# Refining a nanobody against an ABM domain-containing protein

The target was an ABM domain-containing protein from Erythrobacteraceae.

Target sequence: MAIRVVYDMIAQDGQGQAFAAALADLASTIRALPGSDGVDILRKQDNADQFLFIENWPSDQAYADASQLVPKTAFAPLKPLLGGPPARSVYETL

Starting nanobody, numbered sequentially along the chain: QVQLQESGGGLVEAGGSLRLSCLGSGLVSLILVYGWFRQAPGKEREFVASIDTDDGETNYADSVKGRFTISRDNAKNTVYLQMSSLKPEDTAVYYCAGFLSAHRLVWGQGTQVTVSS

Predicted complex (target, then binder):
Amino acid sequence: MAIRVVYDMIAQDGQGQAFAAALADLASTIRALPGSDGVDILRKQDNADQFLFIENWPSDQAYADASQLVPKTAFAPLKPLLGGPPARSVYETL
Amino acid sequence: QVQLQESGGGLVEAGGSLRLSCLGSGLVSLILVYGWFRQAPGKEREFVASIDTDDGETNYADSVKGRFTISRDNAKNTVYLQMSSLKPEDTAVYYCAGFLSAHRLVWGQGTQVTVSS
């Protein structure tokens, strides 16, 4: 069953532009993984520091398998820009 | 430019062992994670094992934990998959994958492993 892995993220105050650039780089990593159906990055219209990072996968198994190829360094540029822990949710597509 | 080439596949009886090799050539310093995947006939390619080139951290699929070991020889630019206690359900084409710093995934051509009962 196709899924969307949704991360709700907030950048440190005033760091939204740097955060968006770091998310674009992370999205390039995720899009290169086997089985990825793409990534959407959304910025909240009324808060330049708040984002959704949405990974599209054809199944839970595809996501679990591909995540094993993500290098540890993929998250390093993002960590110092976080204003708090990301909220992670997984949705099934209907 | 990075290339990966698998070797070491073959026919083995159940309970036996094989060691697969993945030789990297070209700009191998770009490889951040090596992985082994396998694909049985009529099935999707599935994860087997991975090793991070920075700290050597390894991960395994549940179906192979305790039976398979991934390791790396930096001097030879080679990653190994030591397979032990092989079962007929391990029969597949085994692929080496490399995830590069340039956001690219490179695959080898595959090596056939056949486990007879």
């Amino acid at each position: 069953m196709a899924i969307r892995v949704v991360y709700d993220m907030i950048a440190q105050d005033g760091q939204g532009q740097a955060f968006a650039a770091a998310l674009a780089d992370l999205a390039s990593t995720i899009r290169a993984l086997p089985g990825s159906d793409g990534v959407d990055i959304l910025r909240k219209q009324d808060n330049a520091d708040q984002f959704l990072f949405i990974e599209n996968w054809p199944s839970d198994q595809a996501y679990a398998d591909a995540s094993q190829l993500v290098p540890k360094t993929a998250f390093a540029p993002l960590k110092p820009l976080l204003g708090g822990p990301p909220a992670r949710s997984v949705y099934e597509t209907l | 430019q990075v290339q990966l080439q698998e070797s070491g596949g073959g026919l083995v009886e159940a309970g036996g062992s094989l060691r697969l090799s993945c030789l990297g050539s070209g700009l191998v310093s770009l490889i951040l994670v090596y992985g082994w995947f396998r694909q049985a006939p009529g099935k999707e390619r599935e994860f087997v094992a991975s090793i991070d080139t920075d700290d050597g951290e390894t991960n395994y699929a549940d179906s192979v934990k305790g039976r398979f070991t991934i390791s790396r020889d930096n001097a030879k630019n080679t990653v190994y998959l030591q397979m032990s206690s092989l079962k007929p359900e391990d029969t597949a084409v085994y692929y080496c994958a490399g995830f590069l710093s340039a956001h690219r995934l490179v695959w080898g051509q595959g090596t056939q492993v056949t486990v007879s009962s």

Every structure and binding outcome here was computed rather than measured.

## Design 1: V28T, H103S, L105V

With V28T, H103S and L105V, predicted affinity fell steeply. The binder's His103 had hydrogen-bonded to target Asp25 and Thr29, while its Leu105 lay against target Pro34 and its Val28 made no lasting contact. The variant had no reliable pose. Shortening both CDR3 side chains may have left them out of reach, and the starting nanobody remained the incumbent.

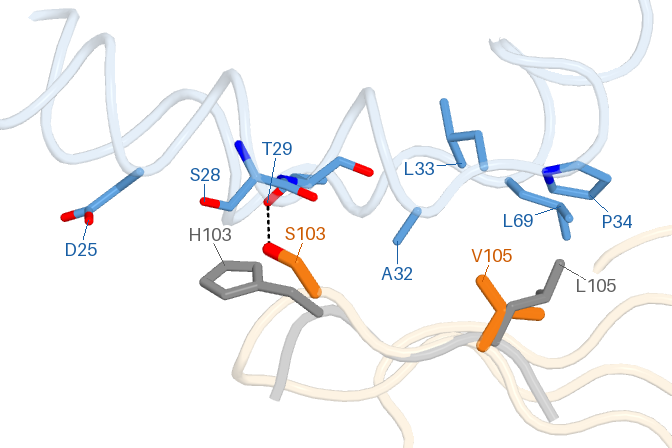
H103S and L105V near target Asp25, Thr29 and Pro34, with old side chains gray, new ones orange and target residues blue. Throughout, dashed lines are the polar contacts of just the one model drawn; the discussion ignores those that don't recur across predictions.

## Design 2: V33P, G35L, S50A

V33P, G35L and S50A made a far poorer predicted binder. Val33 in CDR1 had rested on target Leu69 and Pro71, and Ser50 in CDR2 had hydrogen-bonded to the backbone of target Gln68. Alanine lacks that hydroxyl, proline constrains the backbone, and leucine needs more room than glycine. Any of these could explain why no convincing complex emerged.

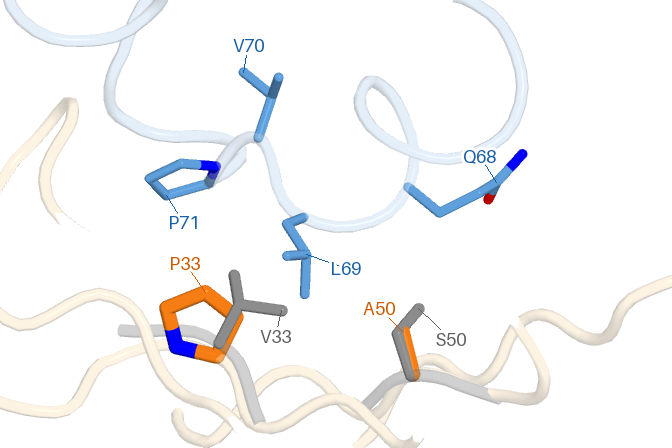
V33P and S50A, overlaid on the earlier pose, near target Gln68, Leu69 and Pro71.

## Design 3: V33D, D55L, H103Y

Combining V33D, D55L and H103Y was expected to hurt badly. The changes put a charge where the binder met nonpolar target Leu69 and Pro71, removed Asp55's salt bridge to target Lys72, and enlarged a hydrogen-bonding side chain. The model could not place this variant with confidence.

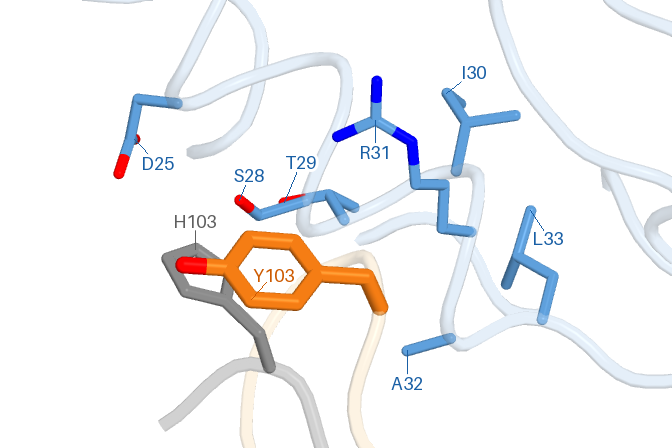
H103Y, overlaid on the earlier pose, near target Asp25, Ser28 and Thr29.

## Design 4: D52E, D55W

D52E with D55W was much less likely to bind, by the model. Both CDR2 aspartates had engaged target Lys72, Asp52 through a backbone hydrogen bond and Asp55 through charge. Glutamate may have overreached, and tryptophan cannot form a salt bridge, but the pose was too uncertain to tell.

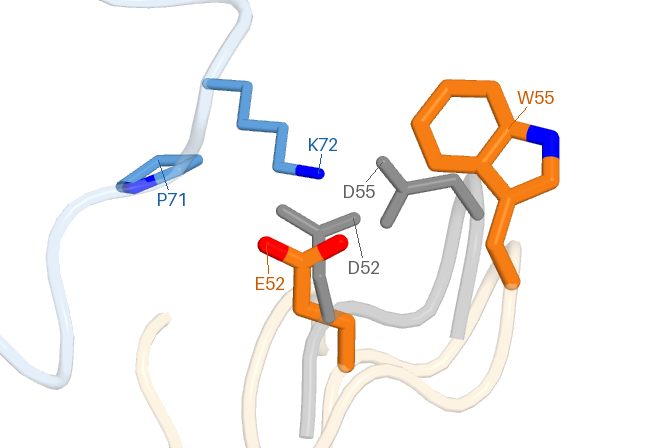
D52E and D55W near target Pro71 and Lys72.

## Design 5: S50R

Predicted affinity rose sharply with S50R. Arginine kept serine's hydrogen bond to the backbone of target Gln68 and also packed against that residue. The binder's Asn59 gained a hydrogen bond to Gln68, although its Asp55 stopped packing against target Lys72. The longer side chain probably gripped this helix more fully, and the design became the incumbent.

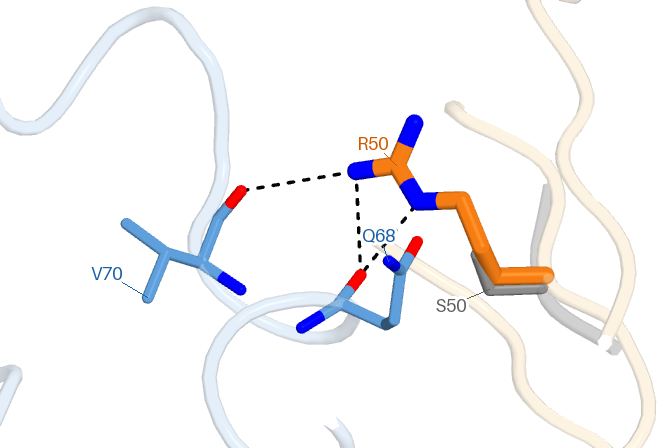
S50R beside target Gln68 and Val70.

## Design 6: R50K, D52P, E57Y

Together, R50K, D52P and E57Y produced a much poorer predicted binder. Lysine preserved arginine's contacts with target Gln68. However, Pro52 lost aspartate's faint contact with target Lys72, and Tyr57 gave up glutamate's salt bridge to it. Losing these acidic partners seemed the likelier cause, so Arg50, Asp52 and Glu57 stayed.

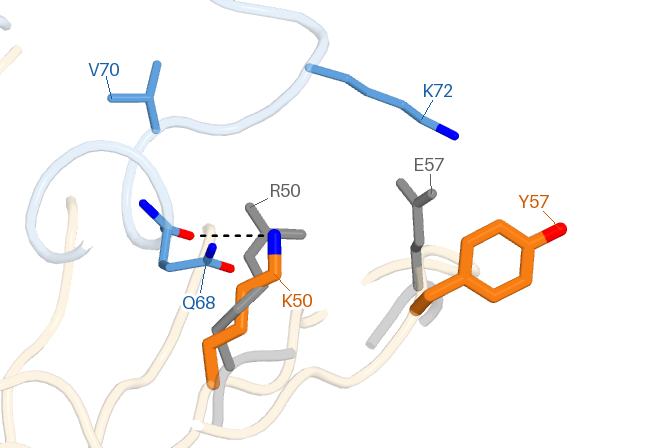
R50K and E57Y near target Gln68, Val70 and Lys72.

## Design 7: G35N

G35N left predicted affinity essentially unchanged. Where the CDR1 glycine had only grazed target Leu69, asparagine packed against it and hydrogen-bonded to the backbone of target Gln68. Other contacts came and went: the binder's Asp52 gained a salt bridge to target Lys72, but its Val33 left Leu69. Gains and losses may have cancelled, and Gly35 was retained.

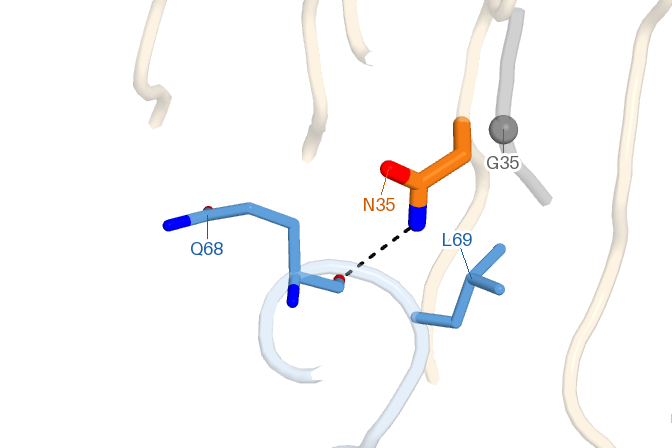
G35N beside target Gln68 and Leu69.

## Design 8: L105V

On its own, L105V was expected to hurt. Leucine had reached target Pro34 in a loop, whereas the shorter valine settled against target Leu69. Framework Phe37 picked up contact with target Asp65, but the exchange apparently did not pay in this background. The incumbent kept Leu105.

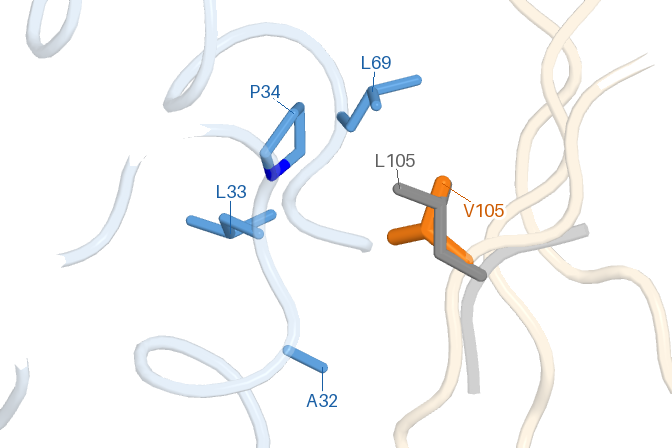
L105V near target Pro34 and Leu69.

## Design 9: D52F, H103K

The pair D52F and H103K was more likely to bind, by the model. Phenylalanine packed against target Lys72, which Asp52 had only brushed; a ring suits lysine's hydrocarbon stem. Lys103 gave up histidine's hydrogen bond to target Thr29, but formed a salt bridge with target Asp25 and hydrogen bonds to its backbone and to target Ser28. Either change could have contributed, and both entered the incumbent.

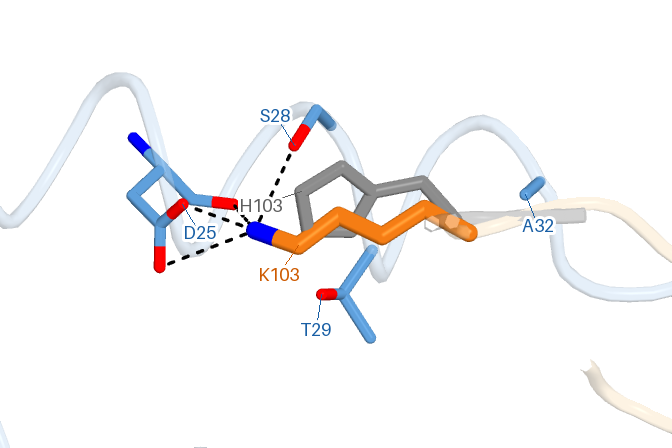
H103K beside target Asp25, Ser28 and Thr29.

## Design 10: L30S, R104K, L105V

L30S, R104K and L105V gave a better predicted binder, the new incumbent. Binder position 30 had no persistent contact before or after, and position 104 still only skimmed target Ala32. Val105 moved from target Pro34 to Leu69, just as when it had lowered predicted affinity alone. The contacts did not explain the reversal.

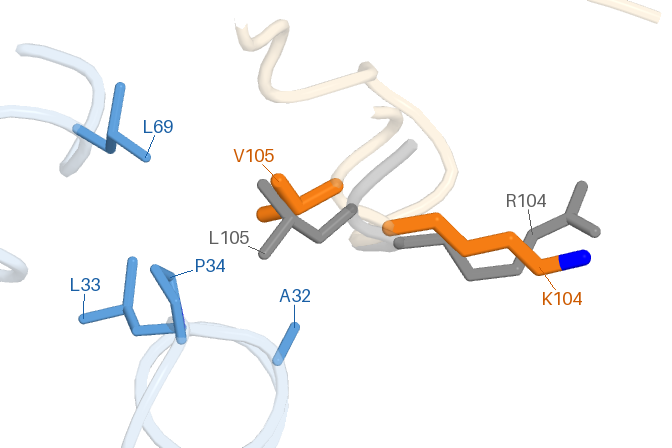
L105V and R104K near target Ala32, Pro34 and Leu69.

## Design 11: R50I, A97T, F99L

Predicted affinity dropped heavily with R50I, A97T and F99L, and no dependable pose remained. Phe99 in CDR3 had spanned target Thr29, Ala32, Leu33 and Pro71, a patch leucine might fill less well. Isoleucine could not supply arginine's side-chain hydrogen bond to target Gln68, and threonine added bulk near target Leu69.

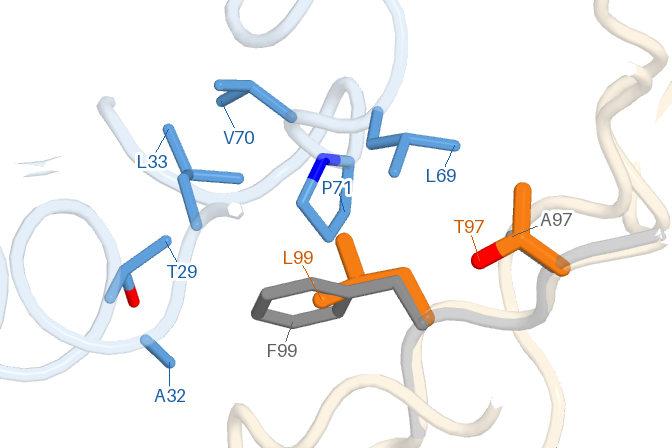
F99L and A97T, overlaid on the earlier pose, near target Thr29, Leu33, Leu69 and Pro71.

## Design 12: L32W, D55G, A97P

By the model, L32W, D55G and A97P made binding far less likely. The binder's Leu32 had sat against target Pro71, where tryptophan might not fit. Glycine removed a salt bridge to target Lys72, and proline may have distorted the base of CDR3. With the placement uncertain, these remained guesses.

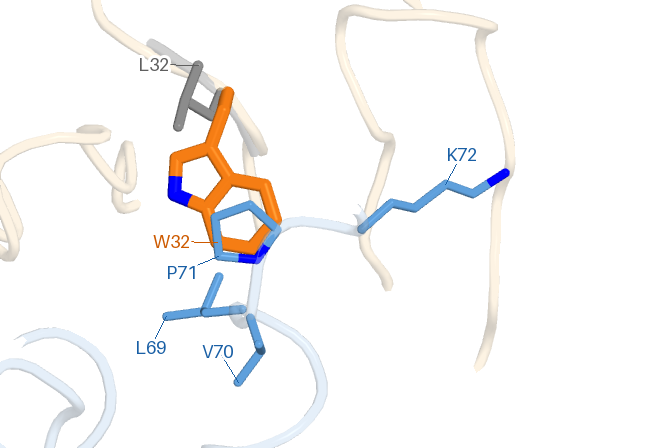
L32W, overlaid on the earlier pose, near target Pro71 and Lys72.

## Design 13: V33W, V105W

V33W and V105W were expected to hurt severely. Both binder valines had touched target Leu69, and Val33 also met target Pro71. No credible complex was found, suggesting that this nonpolar surface lacked room for both large rings.

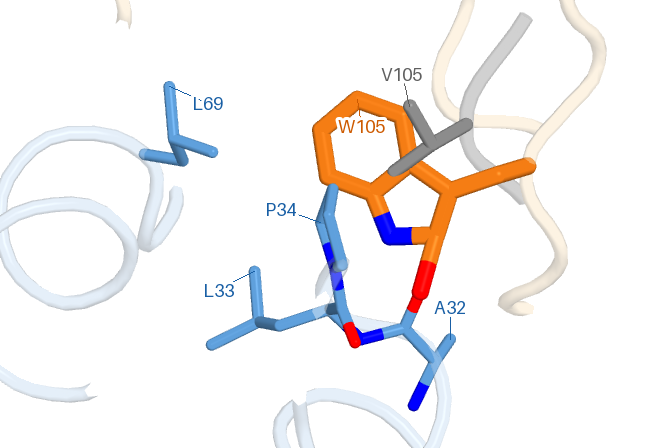
V105W near target Leu33, Pro34 and Leu69.

## Design 14: G35V, R50F, A97M

A far poorer predicted binder resulted from G35V, R50F and A97M. Gly35 and Ala97 had lain just at the edge of target Leu69, so enlarging both may have crowded it. Phenylalanine also lacked arginine's ability to hydrogen-bond to target Gln68. The model settled on no trustworthy pose.

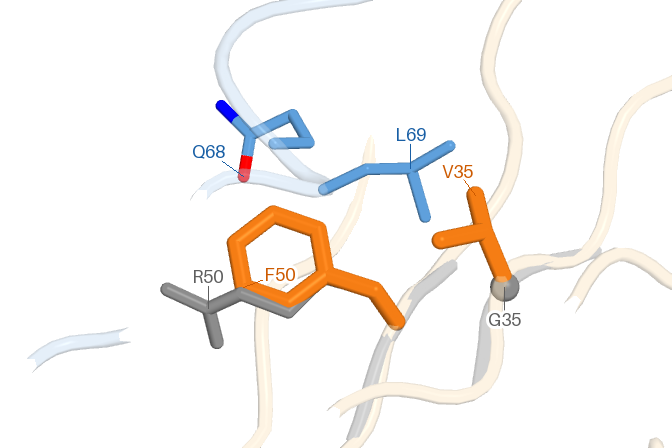
R50F and G35V, overlaid on the earlier pose, near target Gln68 and Leu69.

## Design 15: E57Q

E57Q alone sent predicted affinity far down. Glutamine resembles glutamate in size but is neutral, and the salt bridge to target Lys72 disappeared. The binder shifted, bringing Gln57 against target Lys79 and breaking Asn59's hydrogen bond to target Gln68. The charge evidently helped hold the pose, and Glu57 stayed.

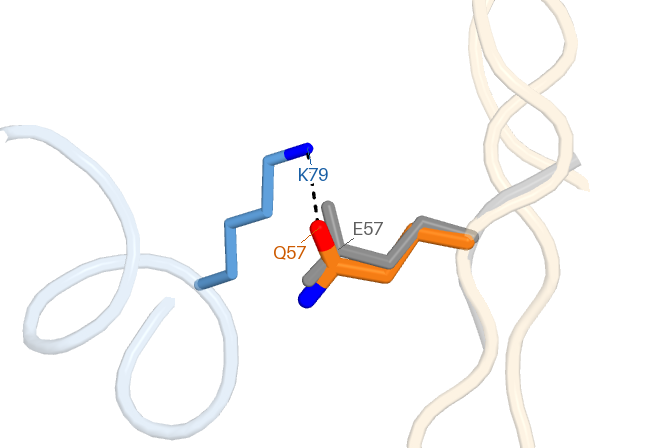
E57Q near target Lys79, with the old binder overlaid on the new pose.

## Design 16: F52D, F99Y

F52D with F99Y was expected to make little difference. Asp52 still packed against target Lys72. Tyr99 kept phenylalanine's contacts, reached target Leu69 and hydrogen-bonded to the backbone of target Thr29. Meanwhile, the binder's Arg50 traded packing against target Gln68 for a hydrogen bond to the target Val70 backbone. The changes were either tolerated or offset each other, and the incumbent stood.

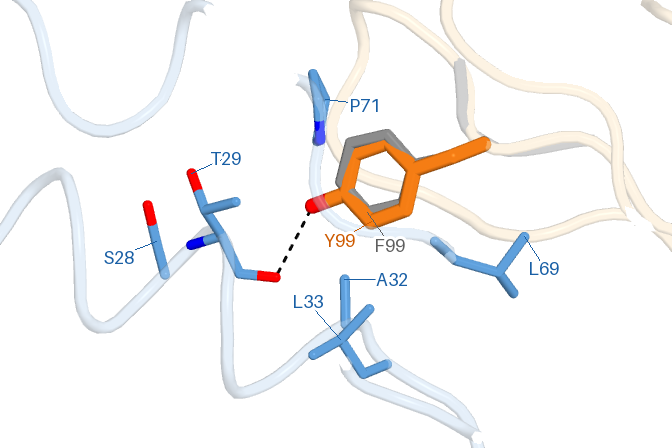
F99Y among target Thr29, Ala32, Leu33, Leu69 and Pro71.

## Design 17: R50S, F52D, K103H

Reverting with R50S, F52D and K103H made binding much less likely, by the model. Gone were the side chains that had packed against target Gln68 and Lys72 and paired with target Asp25. No firm pose emerged, suggesting that the incumbent's other changes could not stand in for them.

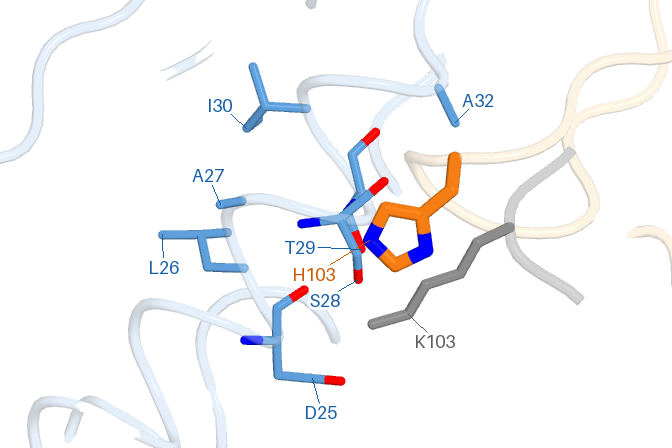
K103H, overlaid on the earlier pose, near target Asp25, Ser28 and Thr29.

## Design 18: D55Y, K103H

With D55Y and K103H, predicted affinity plunged. Tyr55 made no lasting contact where aspartate had paired with target Lys72. His103 hydrogen-bonded to target Thr29 but lost lysine's hold on target Asp25 and Ser28. Removing salt bridges on both sides of the interface was the probable cause.

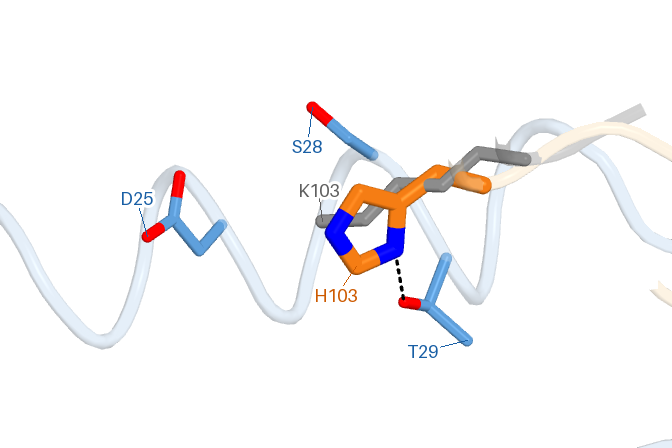
K103H beside target Asp25, Ser28 and Thr29.

## Design 19: R50S, F52D

R50S and F52D yielded a poorer predicted binder. Ser50 scarcely reached target Gln68, and Asn59 lost its hydrogen bond there. Asp52 swapped packing against target Lys72 for a backbone hydrogen bond. Design 17 differed only in also carrying K103H and fared worse still, which supported a real contribution from Lys103 in the model.

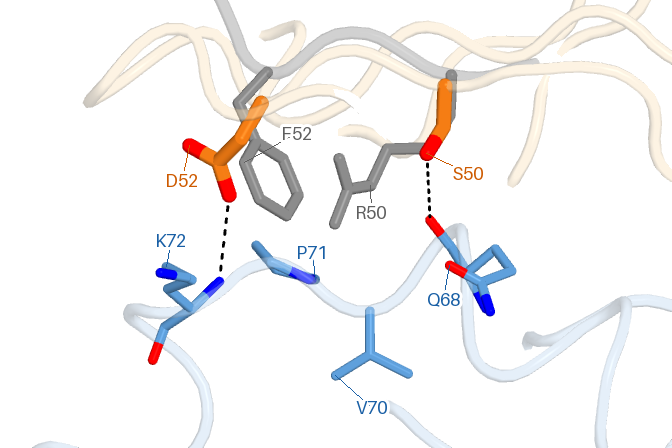
R50S and F52D near target Gln68 and Lys72.

## The final design

Design 10 was the best overall, carrying L30S, S50R, D52F, H103K, R104K and L105V. It had a confidently modelled interface and was a far better predicted binder than the start.

Final sequence: QVQLQESGGGLVEAGGSLRLSCLGSGLVSSILVYGWFRQAPGKEREFVARIFTDDGETNYADSVKGRFTISRDNAKNTVYLQMSSLKPEDTAVYYCAGFLSAKKVVWGQGTQVTVSS

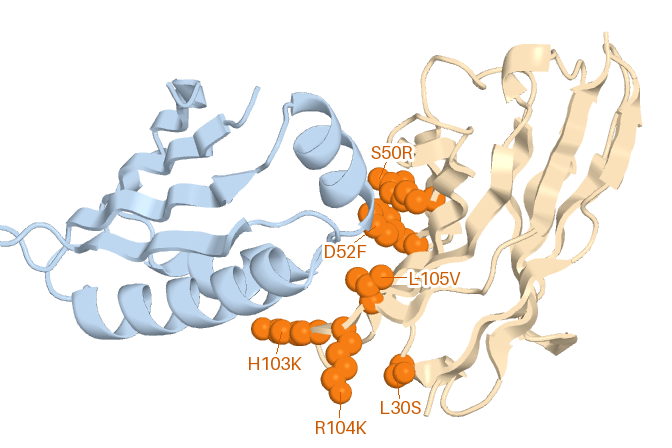
The whole final complex, with the target pale blue, the binder pale orange and side chains changed from the start as orange spheres.

## What this target wants from a binder

The predictions favored a long, hydrogen-bonding side chain at binder position 50, with arginine best supported, working beside Asn59 at target Gln68. They also favored complementary charges: Lys103 facing target Asp25, and Glu57 and Asp55 facing target Lys72. The evidence was clearest for Glu57, since Asp55 was never changed alone. Position 52 could reach Lys72 with either phenylalanine or aspartate.

Between these polar anchors, the favored designs kept an aromatic ring at binder position 99 and aliphatic side chains at 32, 33 and 105, covering the patch around target Leu69 and Pro71. The choice of leucine or valine at 105 depended on the rest of the sequence. Framework Phe37, Phe47 and Trp107 added contacts but were never varied.

The predictions argued against removing the salt bridges. More tentatively, because these changes came in groups, they disfavored prolines in the binding surface, a charge at binder position 33, nonpolar residues at 50, and large hydrophobic side chains crowded around target Leu69 and Pro71.